Shaping a minibinder against a bacterial nucleotidyl transferase domain

A tryptophan at the very end of the target chain marks this site, which also takes in a beta strand and neighbouring helices. The target is a bacterial polymerase nucleotidyl transferase domain-containing protein, and the binder is a 90-residue miniprotein. All structures and binding outcomes here are computed rather than measured.

Target sequence: MSGMVEETVIGAVKRYLAGLPAFGIHASRAVLFGSYAQGQADEWSDIALVVIAPEFDGPRELTVVEKLWLATASADNRIEPIPCGEWEW

Starting binder: LKKLLDKLYDILVKKFSKIILKIYLRKLKKAASGDMYIIDAKNLDKIEIKNLAKNPKAYKRRENAMKRGALSLGKIFARRIVDEVDKALN

A model of the two together, with the target as the first chain:
């Protein structure tokens, strides 16, 4: 009986994750948390999303992190991605 | 001039990273009392719901991931500003 996340938010996250390979990012998992995950979001809230991918392990190229943010434009600009390596989560 | 710009970059990285980290940790602390939704990026219909408030080791790992994420974004902001200052001075 949990699951207070709206379907439209989940849909936006799915579109975003599906688009990441075109930016060279091969995520294994993503973690939705924050106000949207808690059902406490308003129109000004971001969609806080940890993106777990091997491209973020060890030293990172900043261009890859920039691409992680660029990919939000094709899906939903409310998404605020946080890069996380496969071995960090 | 290069030495000054490198110094400015370091100061801005530290400053931005601290601010961003505070924001990330506030969000993580708020989420620690509720559910997180874990989405399999290779099977988008596979979503797990977990409450991580009861696992202190997992919380510490999440804090460390937030630190690295905040540093990455702080560097992006710092580089952008330093490049604009360099451009204006040249």
């Amino acid at each position: 009986m949990s699951g207070m996340v709206e379907e439209t938010v989940i849909g936006a996250v799915k579109r975003y994750l599906a688009g990441l390979p075109a930016f060279g990012i091969h995520a294994s998992r993503a973690v939705l948390f924050g106000s949207y995950a808690q059902g406490q979001a308003d129109e000004w809230s971001d969609i806080a999303l940890v993106v777990i991918a091997p491209e973020f392990d060890g030293p990172r190229e900043l261009t890859v992190v920039e691409k992680l943010w660029l990919a939000t434009a094709s899906a939903d600009n409310r998404i605020e991605p946080i890069p996380c390596g496969e071995w960090e989560w | 001039l290069k030495k000054l710009l490198d110094k400015l970059y370091d100061i801005l990285v530290k400053k931005f990273s601290k601010i961003i980290l505070k924001i990330y940790l506030r969000k993580l602390k708020k989420a620690a009392s509720g559910d997180m939704y874990i989405i399999d990026a290779k099977n988008l219909d596979k979503i797990e719901i977990k409450n991580l408030a009861k696992n202190p080791k997992a919380y510490k790992r999440r804090e460390n991931a937030m630190k690295r994420g905040a540093l990455s974004l702080g560097k992006i902001f710092a580089r952008r500003i330093v490049d604009e200052v360099d451009k204006a001075l040249n």

Each step makes one or more swaps in the template, the best binder so far.

Step 1. Binder Ile11, in the first helix, has no steady contact with the target. Does I11K confer improved recognition?

Prediction: No; recognition is essentially unaffected. Lysine makes no steady contact either, so its charge probably goes unnoticed. The template stays.

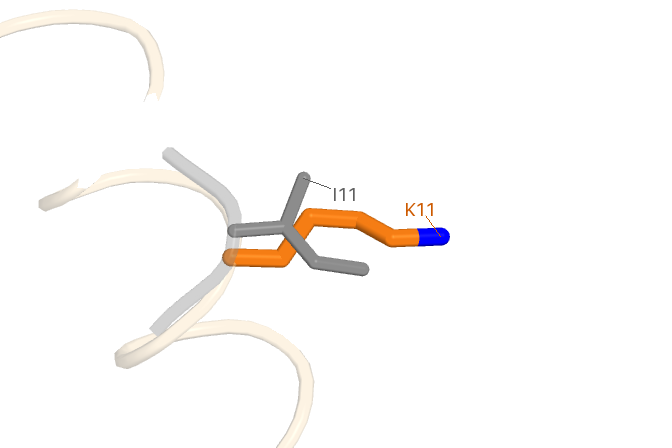
I11K, with no target residue near enough to draw; in the close-ups, old side chains are gray, new ones orange and target residues blue. The close-ups each come from a single predicted structure, whose polar contacts are dashed; the text follows the consensus of the predictions, so the two can differ.

Step 2. In the binder's second helix, Arg68 forms a salt bridge with target Glu88, hydrogen-bonds to the Gly58 backbone and lies against Arg60. Binder Ile76 touches target Leu62, Val65 and Glu66. What would you expect from R68M+I76H?

Prediction: Expect weaker binding, likely. Methionine only touches Glu88, and histidine only Glu66. Losing the charge pair, the hydrophobic contacts or both could be responsible. Neither swap is kept.

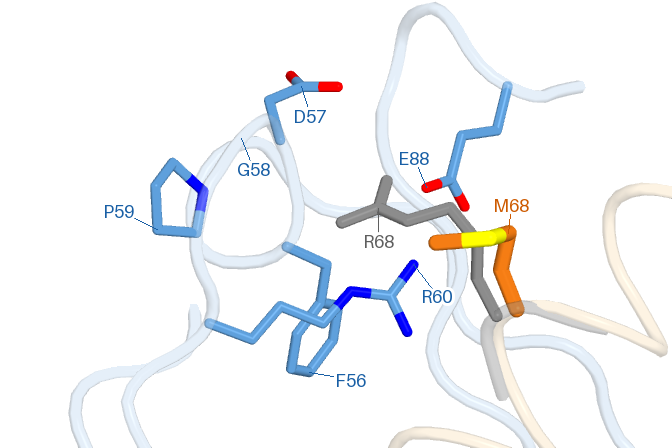
R68M beside target Gly58, Arg60 and Glu88.

Step 3. Binder Ala41, in a loop, touches target Ala27 and Ser28, with a backbone hydrogen bond to the latter. Is A41I likely to make the binder stickier?

Prediction: No, likely unchanged. Isoleucine also reaches target Leu17 and Arg29, but binder Ile39 and Leu44 lose Leu17, and Ile39 loses target Val13. Gains and losses seem to cancel, and alanine stays.

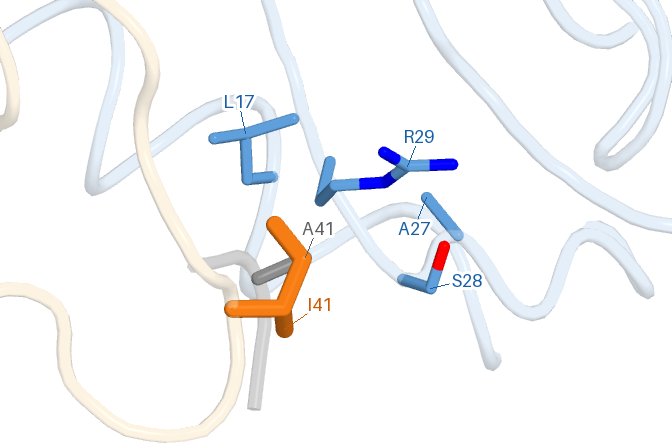
A41I among target Leu17, Ala27, Ser28 and Arg29.

Step 4. Binder loop residue Leu44 rests on target Lys14 and Leu17, while Gly69, in the second helix, grazes target Arg60 and Pro83. Does L44S+G69V improve recognition?

Prediction: No, recognition worsens. Serine loses Leu17. Valine meets Pro83, but binder Met66 loses target Phe33 and binder Arg68 loses its bond to target Gly58. Lost hydrophobic cover or crowding by valine may be the cause. Both swaps are dropped.

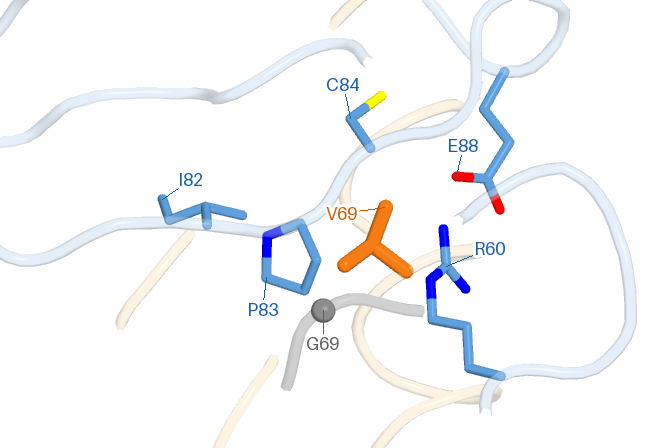
G69V near target Arg60, Ile82 and Pro83.

Step 5. Met36, on the binder's first strand, touches target Val31, Phe33 and Trp89. What would you expect from M36E?

Prediction: Expect stronger binding, probably. Glutamate retains only Val31. Binder Ile38 picks up Trp89, while binder Lys27 and Ala31 lose Phe33. These contacts do not explain why a charge helps on so hydrophobic a patch. M36E enters the template.

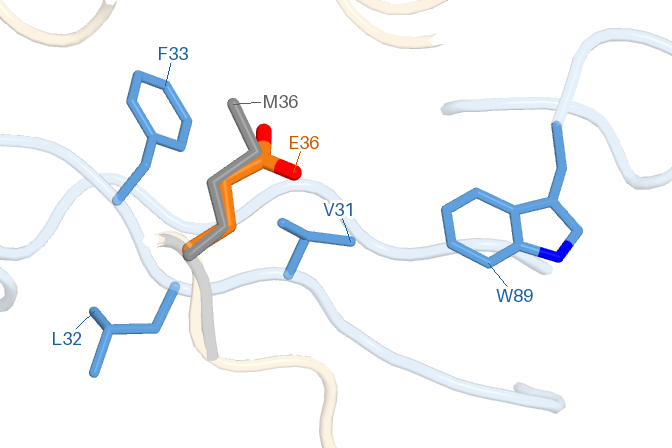
M36E beside target Val31, Phe33 and Trp89.

Step 6. On the same strand, binder Tyr37 touches target Val5, Leu32 and Ala37, and binder Ile39 touches target Val13 and Leu17. Their backbones pair with Leu32 and Ala30, respectively. Is Y37Q+I39W likely to make the binder stickier?

Prediction: No, likely far less sticky. Both backbone bonds survive, but glutamine loses Ala37. Tryptophan spreads onto target Ile10, Lys14 and Ala30, and binder Ile47 loses Ile10. The large ring may crowd its neighbours, or position 37 may miss its own ring. Neither swap is kept.

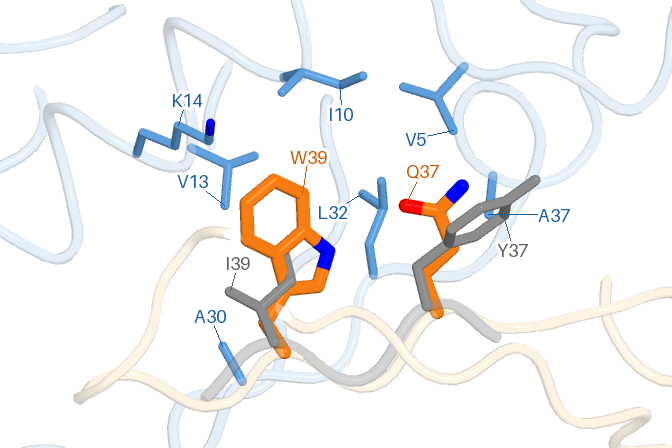
Y37Q+I39W with target Val5, Ile10, Val13, Lys14 and Ala37.

Step 7. In the second helix, binder Arg62 lies against target Val31 and Trp89, and binder Ser72 touches target Val65. Does R62I+S72D improve recognition?

Prediction: Yes, recognition improves. Isoleucine nestles among target Phe33, Val50 and Trp89. Aspartate forms a salt bridge with target Arg60 and touches target Leu62 and Val65. Each plausibly suits its surroundings, one hydrophobic and the other charged, though their shares cannot be separated. Both join the template.

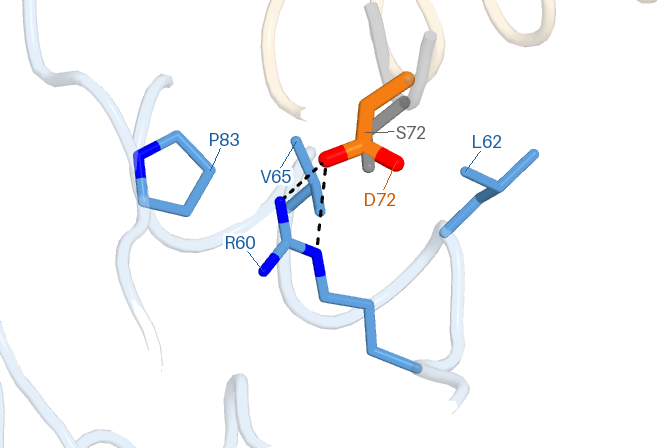
S72D with target Arg60, Leu62 and Val65.

Step 8. On the first strand, binder Asp35 only brushes the target around Gly3, Leu32 and Phe33, and binder Glu36 touches target Val31. What would you expect from D35N+E36I?

Prediction: Expect stronger binding, probably. Asparagine remains peripheral, isoleucine covers both Val31 and Phe33, and binder Ile38 regains Val31. Better hydrophobic contact could contribute, as could removing two negative charges near an acidic target. Both swaps are carried forward.

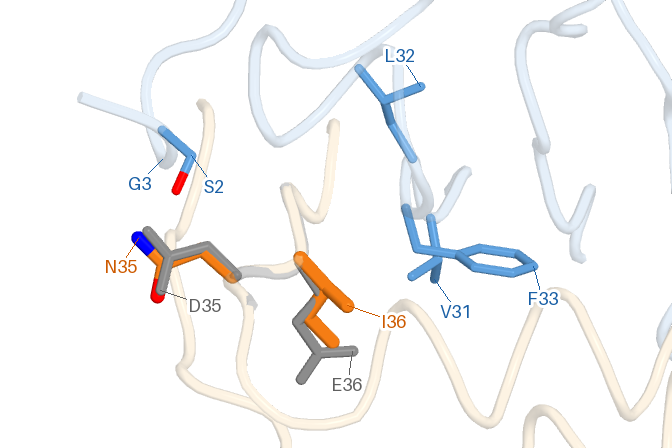
D35N+E36I near target Gly3, Val31, Leu32 and Phe33.

Step 9. Binder loop residue Asp45 forms a salt bridge with target Lys14. Is D45W likely to make the binder stickier?

Prediction: No, likely unchanged. Tryptophan merely skims Lys14, which now bonds to the backbone of binder Leu44. The salt bridge appears dispensable, perhaps because the new bond compensates. The template keeps aspartate.

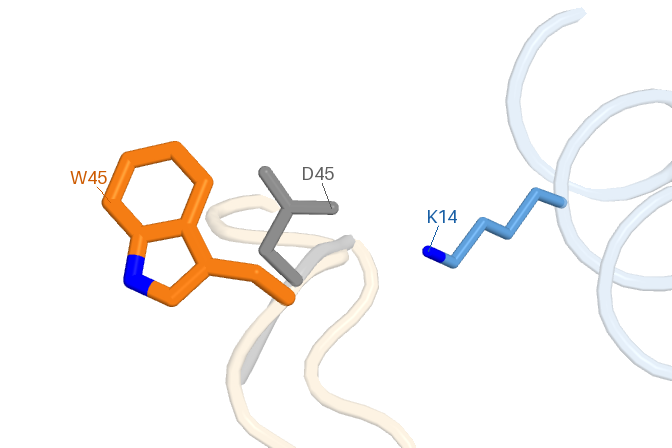
D45W beside target Lys14.

Step 10. Binder Ala58, in the second helix, grazes target Trp89. Binder Arg68 pairs with target Glu88, lies against Arg60 and bonds to the backbones of Phe56 and Gly58. Does A58P+R68K improve recognition?

Prediction: No; recognition is about the same. Proline still only grazes Trp89. Lysine gives up the backbone bonds and Arg60 but keeps the salt bridge, suggesting that charge is the more useful feature here. The template stays.

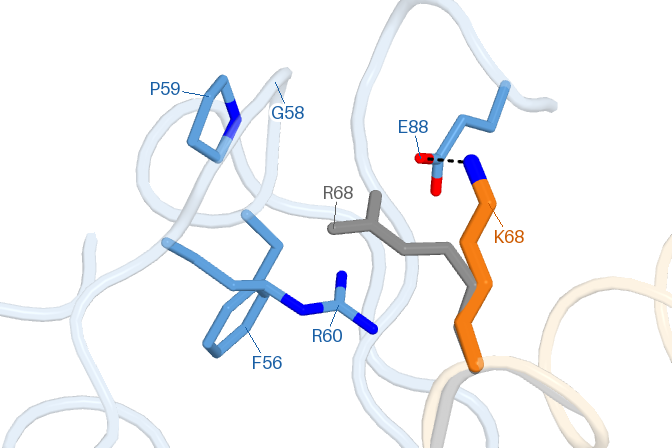
R68K with target Phe56, Gly58, Arg60 and Glu88.

Step 11. Binder Tyr24, in the first helix, makes glancing contact with target Trp69, Glu80 and Ile82. What would you expect from Y24Q?

Prediction: Expect roughly unchanged binding. Glutamine hydrogen-bonds to Glu80, and binder Leu28 reaches target Phe33. A polar bond at the rim may gain little over bonding to water. The swap is not kept.

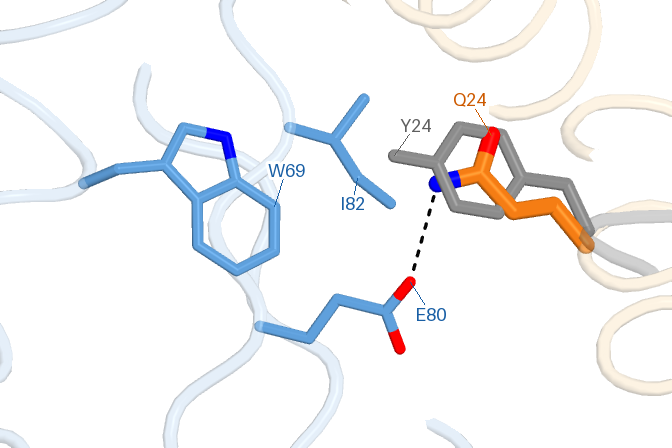
Y24Q near target Trp69, Glu80 and Ile82.

Step 12. Binder Tyr37 now hydrogen-bonds to the backbone of target Gly3, alongside its Val5, Leu32 and Ala37 contacts. Binder Gly69 sits lightly by target Arg60 and Pro83. Is Y37F+G69S likely to make the binder stickier?

Prediction: No, likely unchanged. Phenylalanine loses the Gly3 bond but keeps Val5, Ala37 and the backbone pairing with Leu32. Serine touches Pro83, apparently small enough to be tolerated. The template stays.

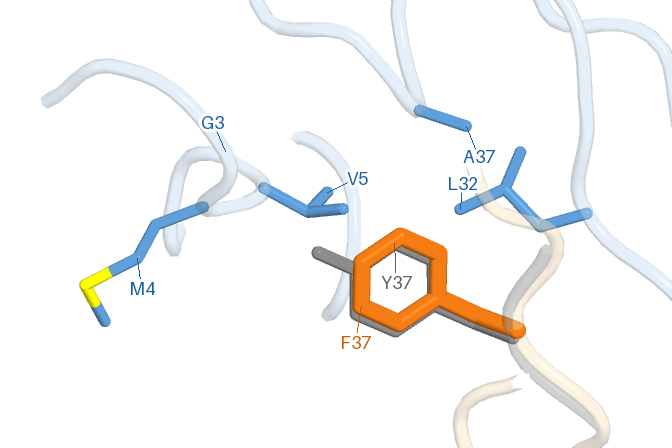
Y37F with target Gly3, Val5, Leu32 and Ala37.

Step 13. Binder Ile36 covers target Val31 and Phe33, next to Tyr37 with its bond to target Gly3. Does I36M+Y37F improve recognition?

Prediction: No; recognition hardly changes. Methionine touches only Val31, and phenylalanine keeps everything but the Gly3 bond. This cautions against crediting the gain in step 8 to the Phe33 contact alone. Neither swap is kept.

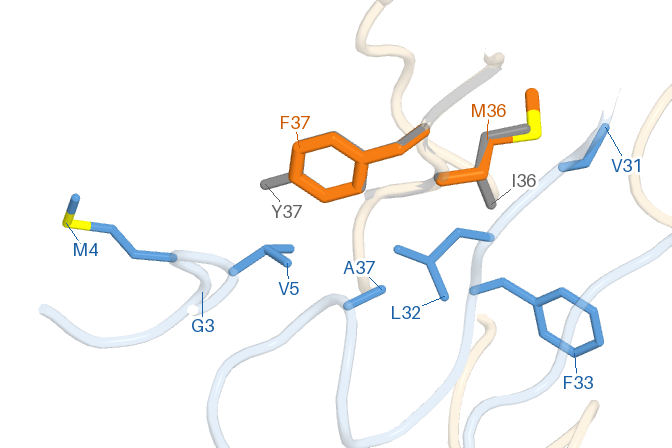
I36M+Y37F with target Val5, Val31, Leu32 and Phe33.

Step 14. Binder Ala41 still sits against target Ala27 and Ser28. What would you expect from A41L?

Prediction: Expect roughly unchanged binding. Like isoleucine, leucine reaches target Leu17 and Arg29, while binder Ile39 and Leu44 lose Leu17. Extra bulk again seems only to redistribute contacts, so alanine remains.

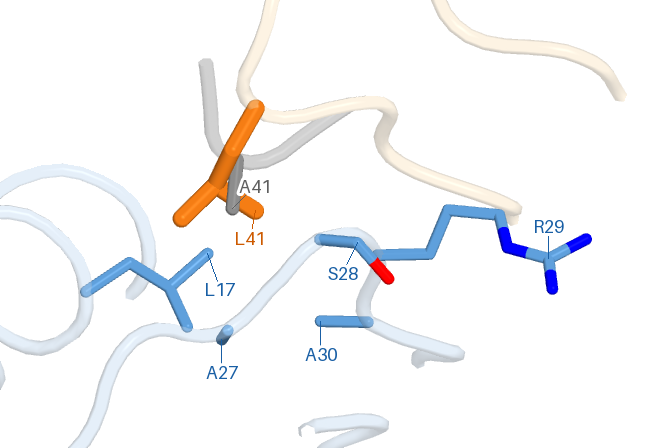
A41L among target Leu17, Ala27, Ser28 and Arg29.

Step 15. Binder Leu28, in the first helix, brushes target Phe33, and binder Asp40, on the first strand, brushes target Ser28 and Arg29. Is L28A+D40E likely to make the binder stickier?

Prediction: No, likely unchanged. Alanine has no steady contact, and the longer glutamate still forms no salt bridge with Arg29. Both positions look marginal, and the template stays.

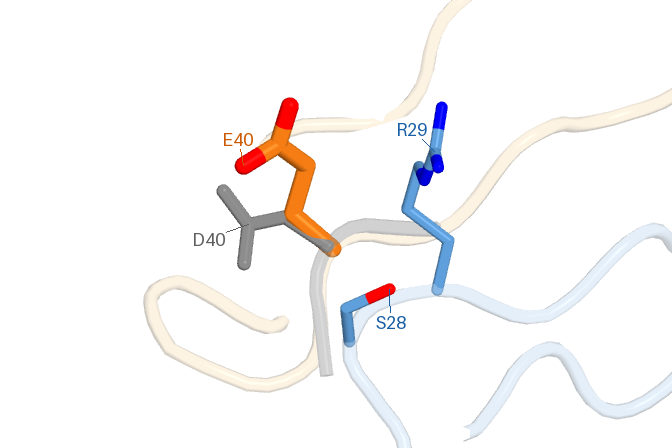
D40E near target Ser28 and Arg29.

Step 16. Binder Tyr37 bonds to target Gly3, and binder Arg80, in the second helix, forms a salt bridge with target Glu66. Does Y37F+R80K improve recognition?

Prediction: No; recognition is much as before. Lysine preserves the salt bridge, and phenylalanine the ring contacts and strand pairing. The tyrosine hydroxyl again appears optional. Neither swap is kept.

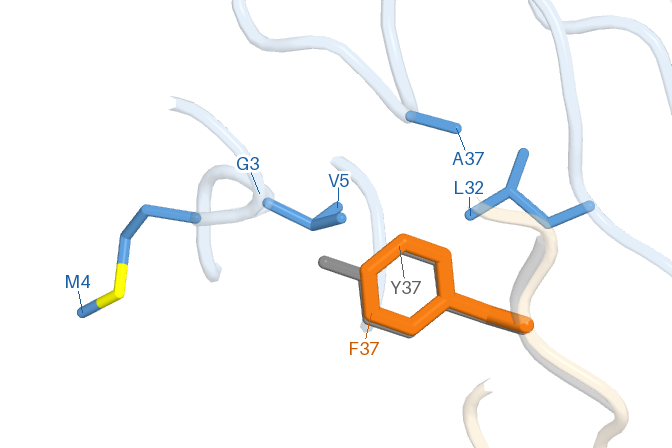
Y37F beside target Gly3, Val5, Leu32 and Ala37.

Step 17. Binder Ile62 sits among target Phe33, Val50 and Trp89. What would you expect from I62Y?

Prediction: Expect much weaker binding, likely. Tyrosine keeps Trp89 but trades Phe33 and Val50 for target Val31, and binder Ala31 loses its backbone bond to target Gln38. The ring is probably too large for this pocket, and its hydroxyl poorly suited to it. Isoleucine stays.

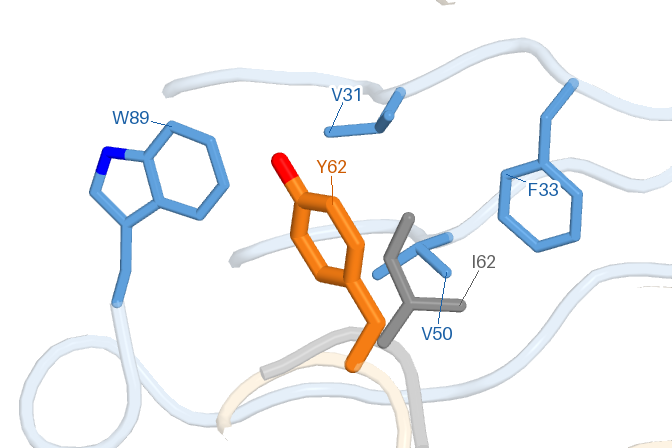
I62Y with target Val31, Phe33, Val50 and Trp89.

The best design is the template from step 8, carrying D35N+M36I+R62I+S72D. It is predicted to bind far better than the start, and its modelled interface is confident.

Final binder: LKKLLDKLYDILVKKFSKIILKIYLRKLKKAASGNIYIIDAKNLDKIEIKNLAKNPKAYKRIENAMKRGALDLGKIFARRIVDEVDKALN

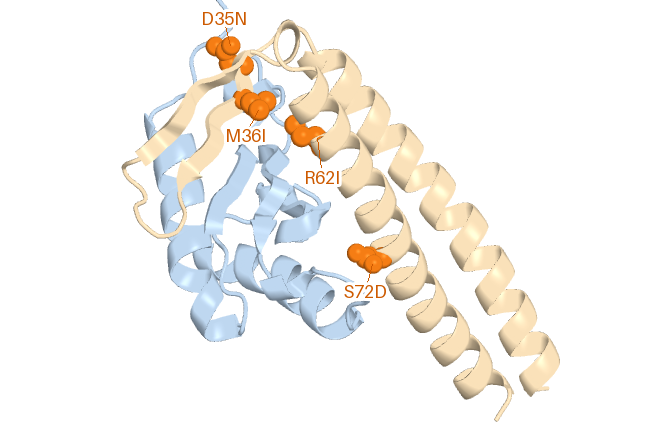
The final complex, with the target pale blue, the binder pale orange and side chains that differ from the start as orange spheres.

The predictions favor a binder whose strand pairs through positions 37, 39 and 41 with the backbones of target Leu32, Ala30 and Ser28. Along it, they favor an aromatic ring at 37, isoleucine at 39 and a hydrophobic residue at 36 beside a neutral 35, with leucine at 44 covering target Leu17. In the second helix, they favor a compact hydrophobic side chain at 62 for the pocket of target Phe33, Val50 and Trp89. They also favor a positive charge at 68 for target Glu88, a negative one at 72 for target Arg60, and hydrophobic contact from 76 to target Leu62 and Val65. Several of these preferences rest on paired swaps.

The clearest thing to avoid is tyrosine at binder position 62. The pairs Y37Q+I39W, R68M+I76H and L44S+G69V are also predicted to weaken binding, while the swaps tried at binder positions 11, 24, 28, 40, 41 and 45 offer no predicted gain.